The starting design is an antibody Fv set against the cyclic di-GMP phosphodiesterase response regulator RpfG. None of these binders has been made or assayed; structures and outcomes alike are computed.

Target: MKNDTPIALIITEDFSTKLFLRKHLDQKFHLIEKKTSDDAITIAETTNLDLVILDDRIKDAIDLCFNLKKRKRLFTTPIILITKSLKKSFKQKALKSGIFDFLYLPLKEDHLLSLLKKCEENKKSIKKVSSISFKLKNNPNK

Starting design: VH: QVQLVQSGAEVKKPGASVKVSCKAFGYNINSGLVHWVRQAPGQGLEWVGWIFPFKDQTNYAQKFQGRVTMTRDTSISTAYMELSRLRSDDTAVYYCARADLEEGAFDIWGQGTMVTVSS VL: DIQMTQSPSSVSASVGDRVTIACRASESILKDLNWYQQRPGKAPQLLIYAASTLESGVPSRFSGSGSGTDFTLTINSLQPEDFATYYCQQSELLPATFGGGTKLEIK

Numbering is sequential along each chain. Heavy Leu33, Trp50, Phe52 and Leu101 surround Phe75 in a target loop, while heavy Ser31, Phe54 and Lys55 lie along a target helix between Asn122 and Ser133. Light CDR3 forms backbone hydrogen bonds with target Lys70 and Lys72, and light Asp32 makes a salt bridge to the latter.

Round 1 tests heavy Leu101→Asn/Ile108→Tyr against the reference, meaning the best design so far. The leucine rests on target Phe75; the isoleucine has no steady contact. With these replacements, the binder is predicted to grip far worse. No reliable pose emerges. Placing a polar amide beside the phenyl ring may be costly, but the two changes cannot be separated.

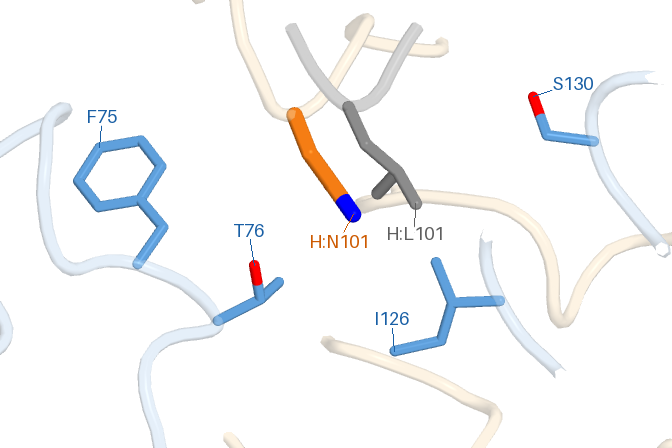
Heavy Leu101→Asn, with the old side chain gray, the new one orange, and target Phe75, Thr76, Ile126 and Ser130 blue. In every panel, a dashed line is a polar contact in that particular model; only those that persist from model to model count as bonds in the text.

Round 2 tests heavy Ala99→Trp/light Leu94→Asp. The alanine has no lasting contact, whereas the leucine lies against target Lys70 and bonds to it backbone to backbone. In the prediction, this mutant looks like a large step backward. Its placement is too uncertain for contacts to explain why; crowding by tryptophan and lost leucine packing are both possible.

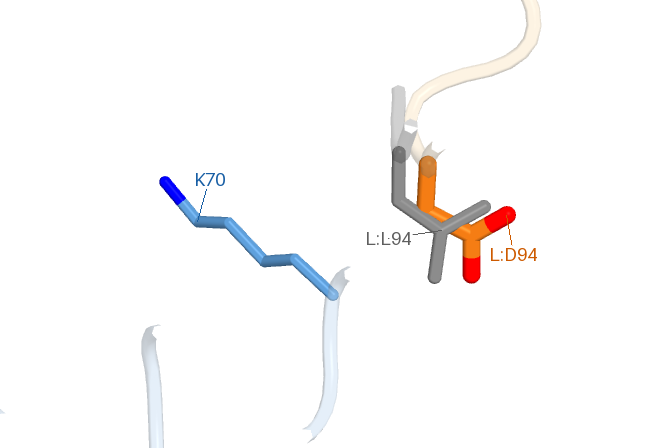
Light Leu94→Asp beside target Lys70, with the variant laid onto the earlier pose.

Round 3 introduces heavy Asp107→Thr/light Leu94→Lys. The aspartate grazes target Lys137, and the leucine holds target Lys70. With these in place, predicted binding falls. Light Lys94 keeps both the backbone bond and the packing, while heavy Thr107 has no steady partner. The contacts change little, though a positive charge beside target Lys70 may be unfavorable.

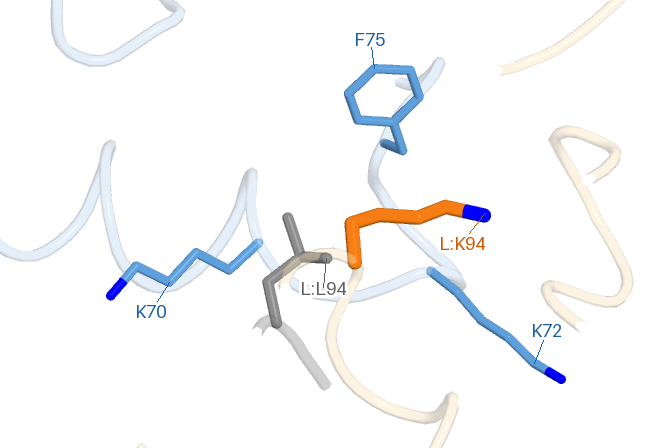
Light Leu94→Lys with target Lys70, Lys72 and Phe75.

Round 4 makes heavy Asp107→Tyr/light Ser91→Asp, replacing residues that only brush target Lys137 and Lys72, respectively. This binder is predicted to grip better and becomes the reference. Heavy Tyr107 lies against target Lys137, and light Asp91 forms a salt bridge with target Lys72, which loses its hydrogen bond to heavy Glu103. Either replacement could help, since lysine offers both a hydrocarbon stem for a ring and a charged tip for a carboxylate.

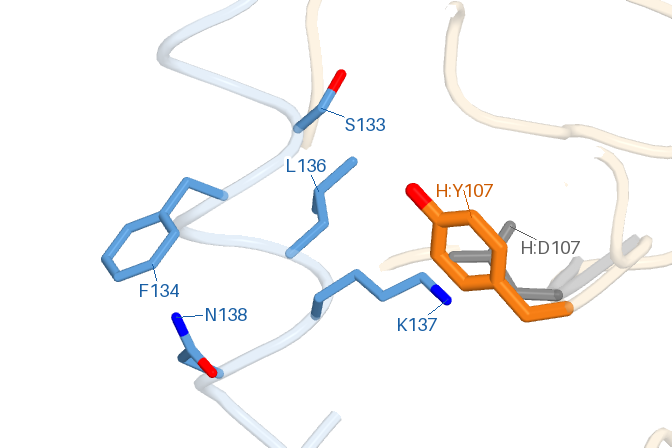
Heavy Asp107→Tyr with target Ser133, Leu136, Lys137 and their neighbors.

Round 5 tests light Leu30→Arg/Leu93→Thr. The first leucine skims target Arg73; the second rests on target Lys70 and Arg71. The mutant looks like a wash in the prediction and is not kept. Light Arg30 bonds to the backbone of target Glu45 but sits near the like-charged Arg73, and light Thr93 retains only the Lys70 contact. Gains and losses plausibly cancel.

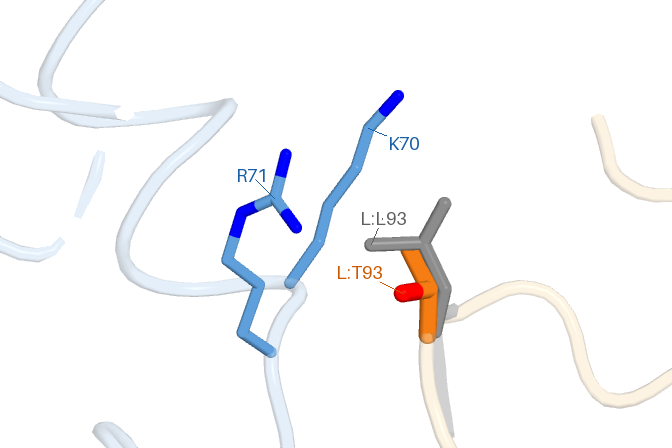
Light Leu93→Thr with target Lys70 and Arg71.

Round 6 makes light Glu55→Phe, at a CDR2 position without steady target contact. With phenylalanine in place, predicted binding rises, and the reference is updated. The ring settles against target Lys137. This lone replacement accounts for the gain, probably because a neutral side chain that engages the lysine takes over from an unengaged charge.

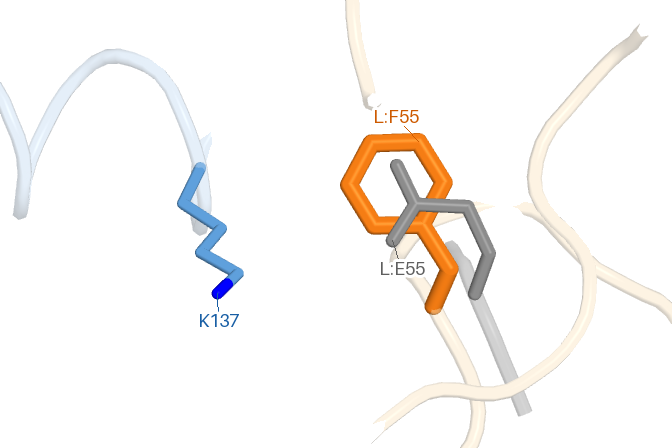
Light Glu55→Phe beside target Lys137.

Round 7 combines heavy Phe52→His/light Leu94→Ile. The phenylalanine now contacts target Ile126, and the leucine still holds target Lys70. The binder is predicted to grip far worse. No dependable pose is available to interpret. A polar imidazole at a hydrophobic contact is the larger chemical change and so the likelier cause, though it is not isolated.

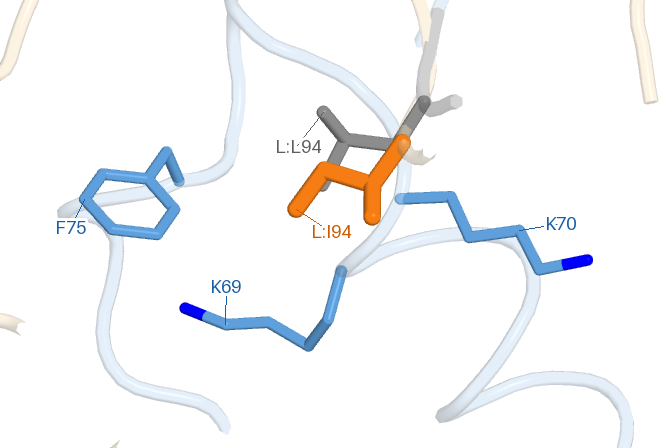
Light Leu94→Ile with target Lys69, Lys70 and Phe75.

Round 8 tests heavy Ser31→His/Asp100→Tyr. The serine lightly touches the target helix between Val129 and Leu136, and the aspartate hydrogen-bonds to target Ser133. As modelled, the mutant looks like a large step backward. Heavy His31 meets target Ile132 and heavy Tyr100 reaches target Lys137, but target Ser133 loses its hydrogen bonds to heavy positions 98 and 100. Added bulk may disrupt a polar network worth more than the new contacts.

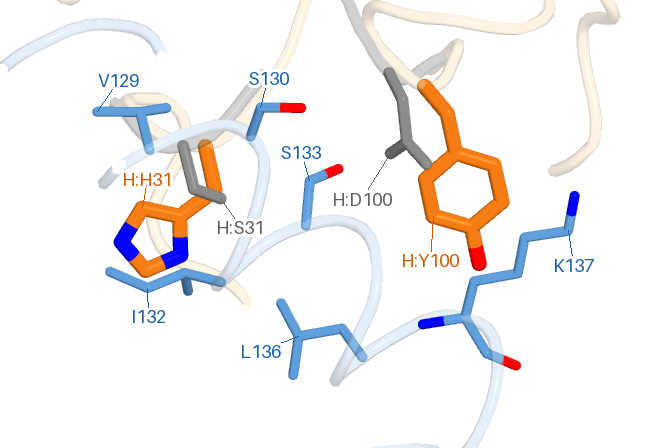
Heavy Ser31→His/Asp100→Tyr with target Val129, Ile132, Ser133 and Lys137.

Round 9 makes light Phe55→Gln, removing the ring that rests on target Lys137. With glutamine in place, predicted binding stays about level, and the reference keeps phenylalanine. The amide hydrogen-bonds to the backbone of the same lysine, suggesting that this position can engage it without being aromatic.

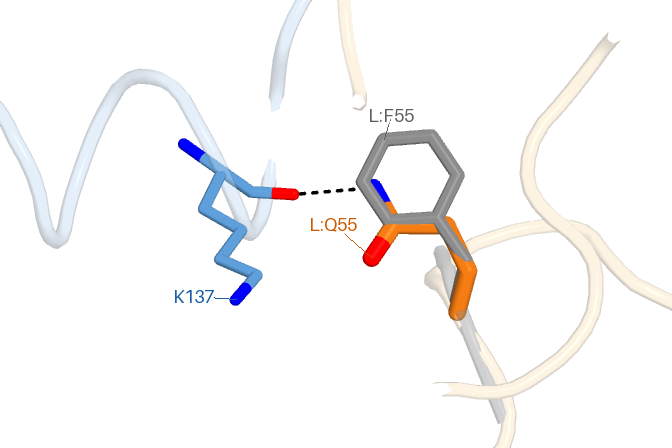
Light Phe55→Gln beside target Lys137.

Round 10 introduces heavy Tyr27→Met/Arg98→Ser/Glu102→Trp/Glu103→Gln. The tyrosine and arginine contact target Leu136, and the arginine also bonds to target Ser133. Both glutamates graze target Lys72, the second also Lys137. The binder is expected to grip worse. Heavy Met27 preserves its contact and heavy Trp102 and Gln103 remain marginal, but heavy Ser98 disengages and heavy Asp100 releases target Ser133. Erosion of that polar network is a plausible cause, as is reduced negative charge near the lysines.

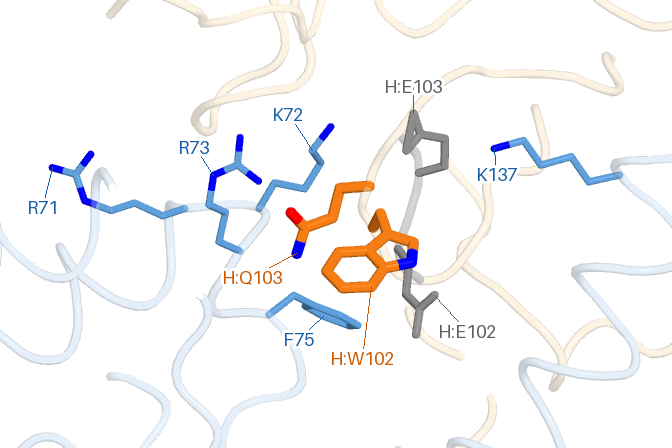
Heavy Glu102→Trp/Glu103→Gln with target Arg71, Lys72, Arg73, Phe75 and Lys137.

Round 11 tests heavy Trp50→Tyr/light Glu92→Leu/light Leu93→Ile/light Ala96→Tyr. The tryptophan touches target Phe75, the glutamate shares a backbone bond with target Lys72, the leucine covers target Lys70 and Arg71, and the alanine has no steady partner. The mutant looks like an improvement in the prediction and becomes the reference. The first three positions keep their contacts, and light Tyr96 only brushes target Lys72 and Phe75. The pose shifts, moving heavy Val2 from target Leu136 to Phe134, Pro140 and Asn141. Local contacts do not explain the gain.

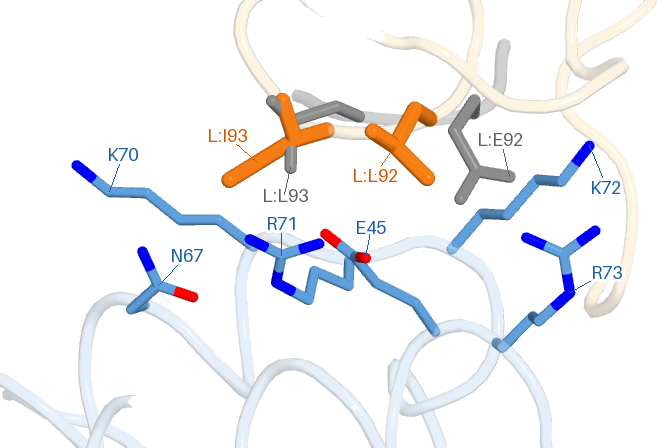
Light Glu92→Leu/Leu93→Ile with target Glu45, Lys70, Arg71 and Lys72.

Round 12 makes heavy Asp100→Glu/Tyr107→Asn. In the current pose, both old residues lie against target Lys135 and Leu136 and bond to the latter's backbone; the tyrosine also meets target Phe134. With these replacements, computed binding falls. The pose moves again, leaving heavy Glu100 just within reach of target Ser131 and heavy Asn107 without steady contact. A weakened hold on this stretch is the likely reason.

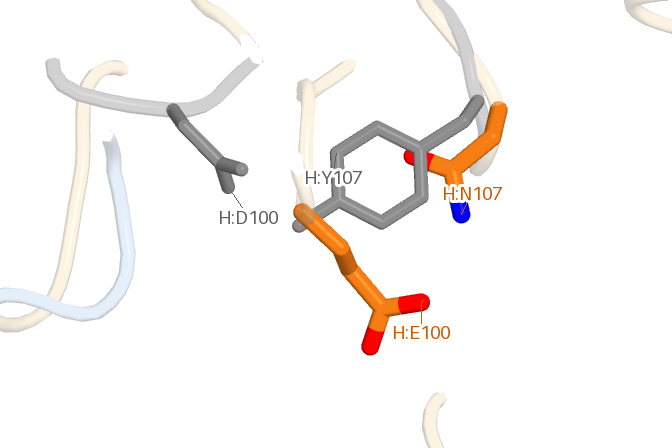
Heavy Asp100→Glu/Tyr107→Asn, with the old binder laid onto the new pose and no target residue near enough to draw.

Round 13 tests light Ile93→Glu, where the isoleucine rests on target Lys70 and Arg71. The binder is predicted to grip about the same, so isoleucine stays. Glutamate keeps both contacts and adds a salt bridge to target Arg71. The cost of stripping water from the charges may offset their attraction.

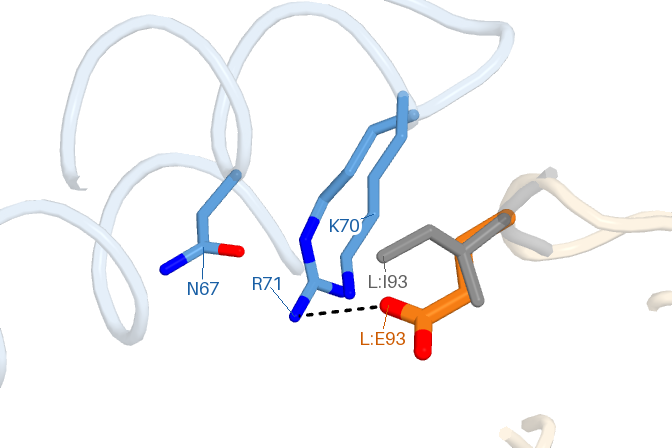
Light Ile93→Glu with target Asn67, Lys70 and Arg71.

Round 14 combines heavy Glu103→Ile/light Lys31→Asp. The glutamate contacts target Leu136, while the lysine has no steady partner. The modelled mutant looks like a wash and is set aside. Heavy Ile103 merely skims target Lys72, and light Asp31 remains unengaged, suggesting that neither position contributes much in this pose.

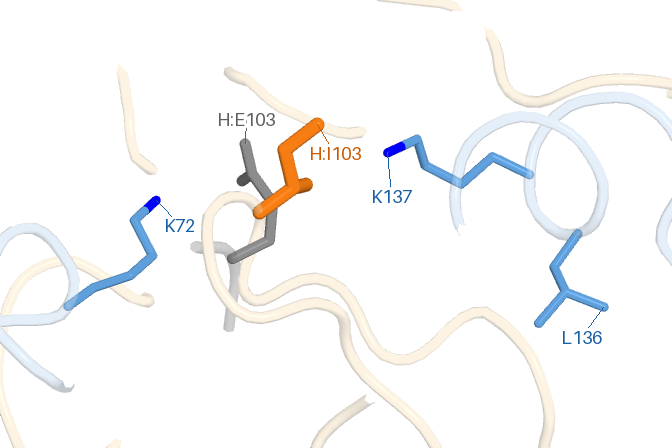
Heavy Glu103→Ile with target Lys72, Leu136 and Lys137.

Round 15 introduces light Leu92→Lys/Leu94→Ile. These leucines make backbone bonds to target Lys72 and Lys70, respectively, and the second also lies against target Lys70 and Phe75. With the pair in place, predicted binding rises, giving a new reference. Both backbone bonds persist, and light Lys92 adds a salt bridge to target Glu45. The pose shifts, returning heavy Val2 and Tyr27 to target Leu136. The new charge pair is an appealing explanation, although it is not isolated. Tolerance of light Ile94 here also points toward heavy His52 as the liability in round 7.

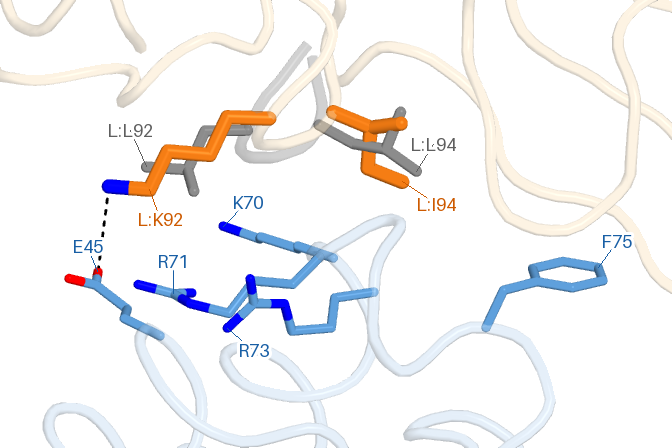
Light Leu92→Lys/Leu94→Ile with target Glu45, Lys70, Arg71, Arg73 and Phe75.

Round 16 tests heavy Glu103→Ile/heavy Tyr107→Asp/light Lys92→Val/light Ile94→Phe. The glutamate now pairs with target Lys137, the tyrosine covers target Leu136 and Lys137, the lysine pairs with target Glu45, and the isoleucine rests on target Lys70. The binder is predicted to grip far worse. The light-chain backbone bonds survive and light Phe94 still meets target Lys70, but both salt bridges and the tyrosine packing disappear. Their combined loss probably underlies the decline.

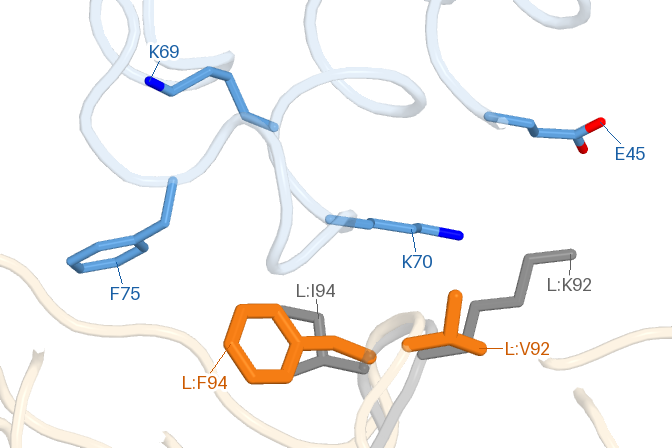
Light Lys92→Val/Ile94→Phe with target Glu45, Lys69, Lys70 and Phe75.

The best design overall is the reference from round 15, predicted to bind far better than the start. It carries heavy Trp50→Tyr/Asp107→Tyr and light Glu55→Phe/Ser91→Asp/Glu92→Lys/Leu93→Ile/Leu94→Ile/Ala96→Tyr.

Final design: VH: QVQLVQSGAEVKKPGASVKVSCKAFGYNINSGLVHWVRQAPGQGLEWVGYIFPFKDQTNYAQKFQGRVTMTRDTSISTAYMELSRLRSDDTAVYYCARADLEEGAFYIWGQGTMVTVSS VL: DIQMTQSPSSVSASVGDRVTIACRASESILKDLNWYQQRPGKAPQLLIYAASTLFSGVPSRFSGSGSGTDFTLTINSLQPEDFATYYCQQDKIIPYTFGGGTKLEIK

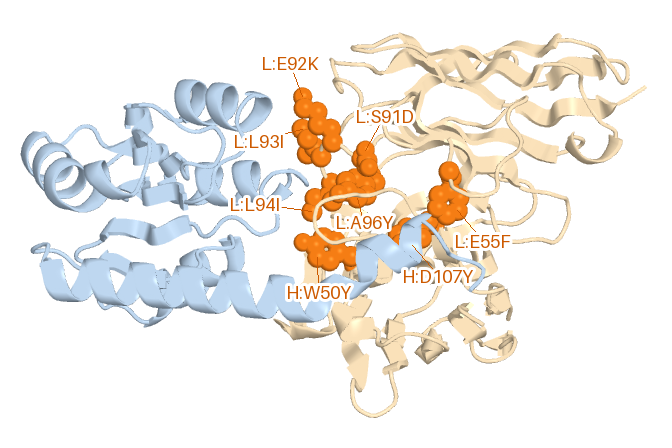
The final complex, with the target pale blue, the binder pale orange and side chains that differ from the start as orange spheres.

The predictions favor a binder that holds both the target's basic loop and its neighboring helix. Around target Phe75 and Ile126, they favor hydrophobic or aromatic side chains at heavy 33, 50, 52, 54 and 101. Along the loop, they favor backbone bonds from light 92 and 94, with charges matched locally: aspartates at light 32 and 91 for target Lys72, and lysine at light 92 for target Glu45. Leucine or isoleucine suits light 94, while light 93 is permissive. Near target Leu136 and Lys137, they favor tyrosine at heavy 107 and phenylalanine or glutamine at light 55, with heavy Ser31, Arg98 and Asp100 retained around target Ser133.

The changes to avoid, all inferred from combined replacements, are polar residues at heavy 52 or 101, charge at light 94, bulk at heavy 31, 99 or 100, and loss of heavy Arg98 or Tyr107. An extra hydrogen bond or salt bridge does not by itself ensure stronger predicted binding.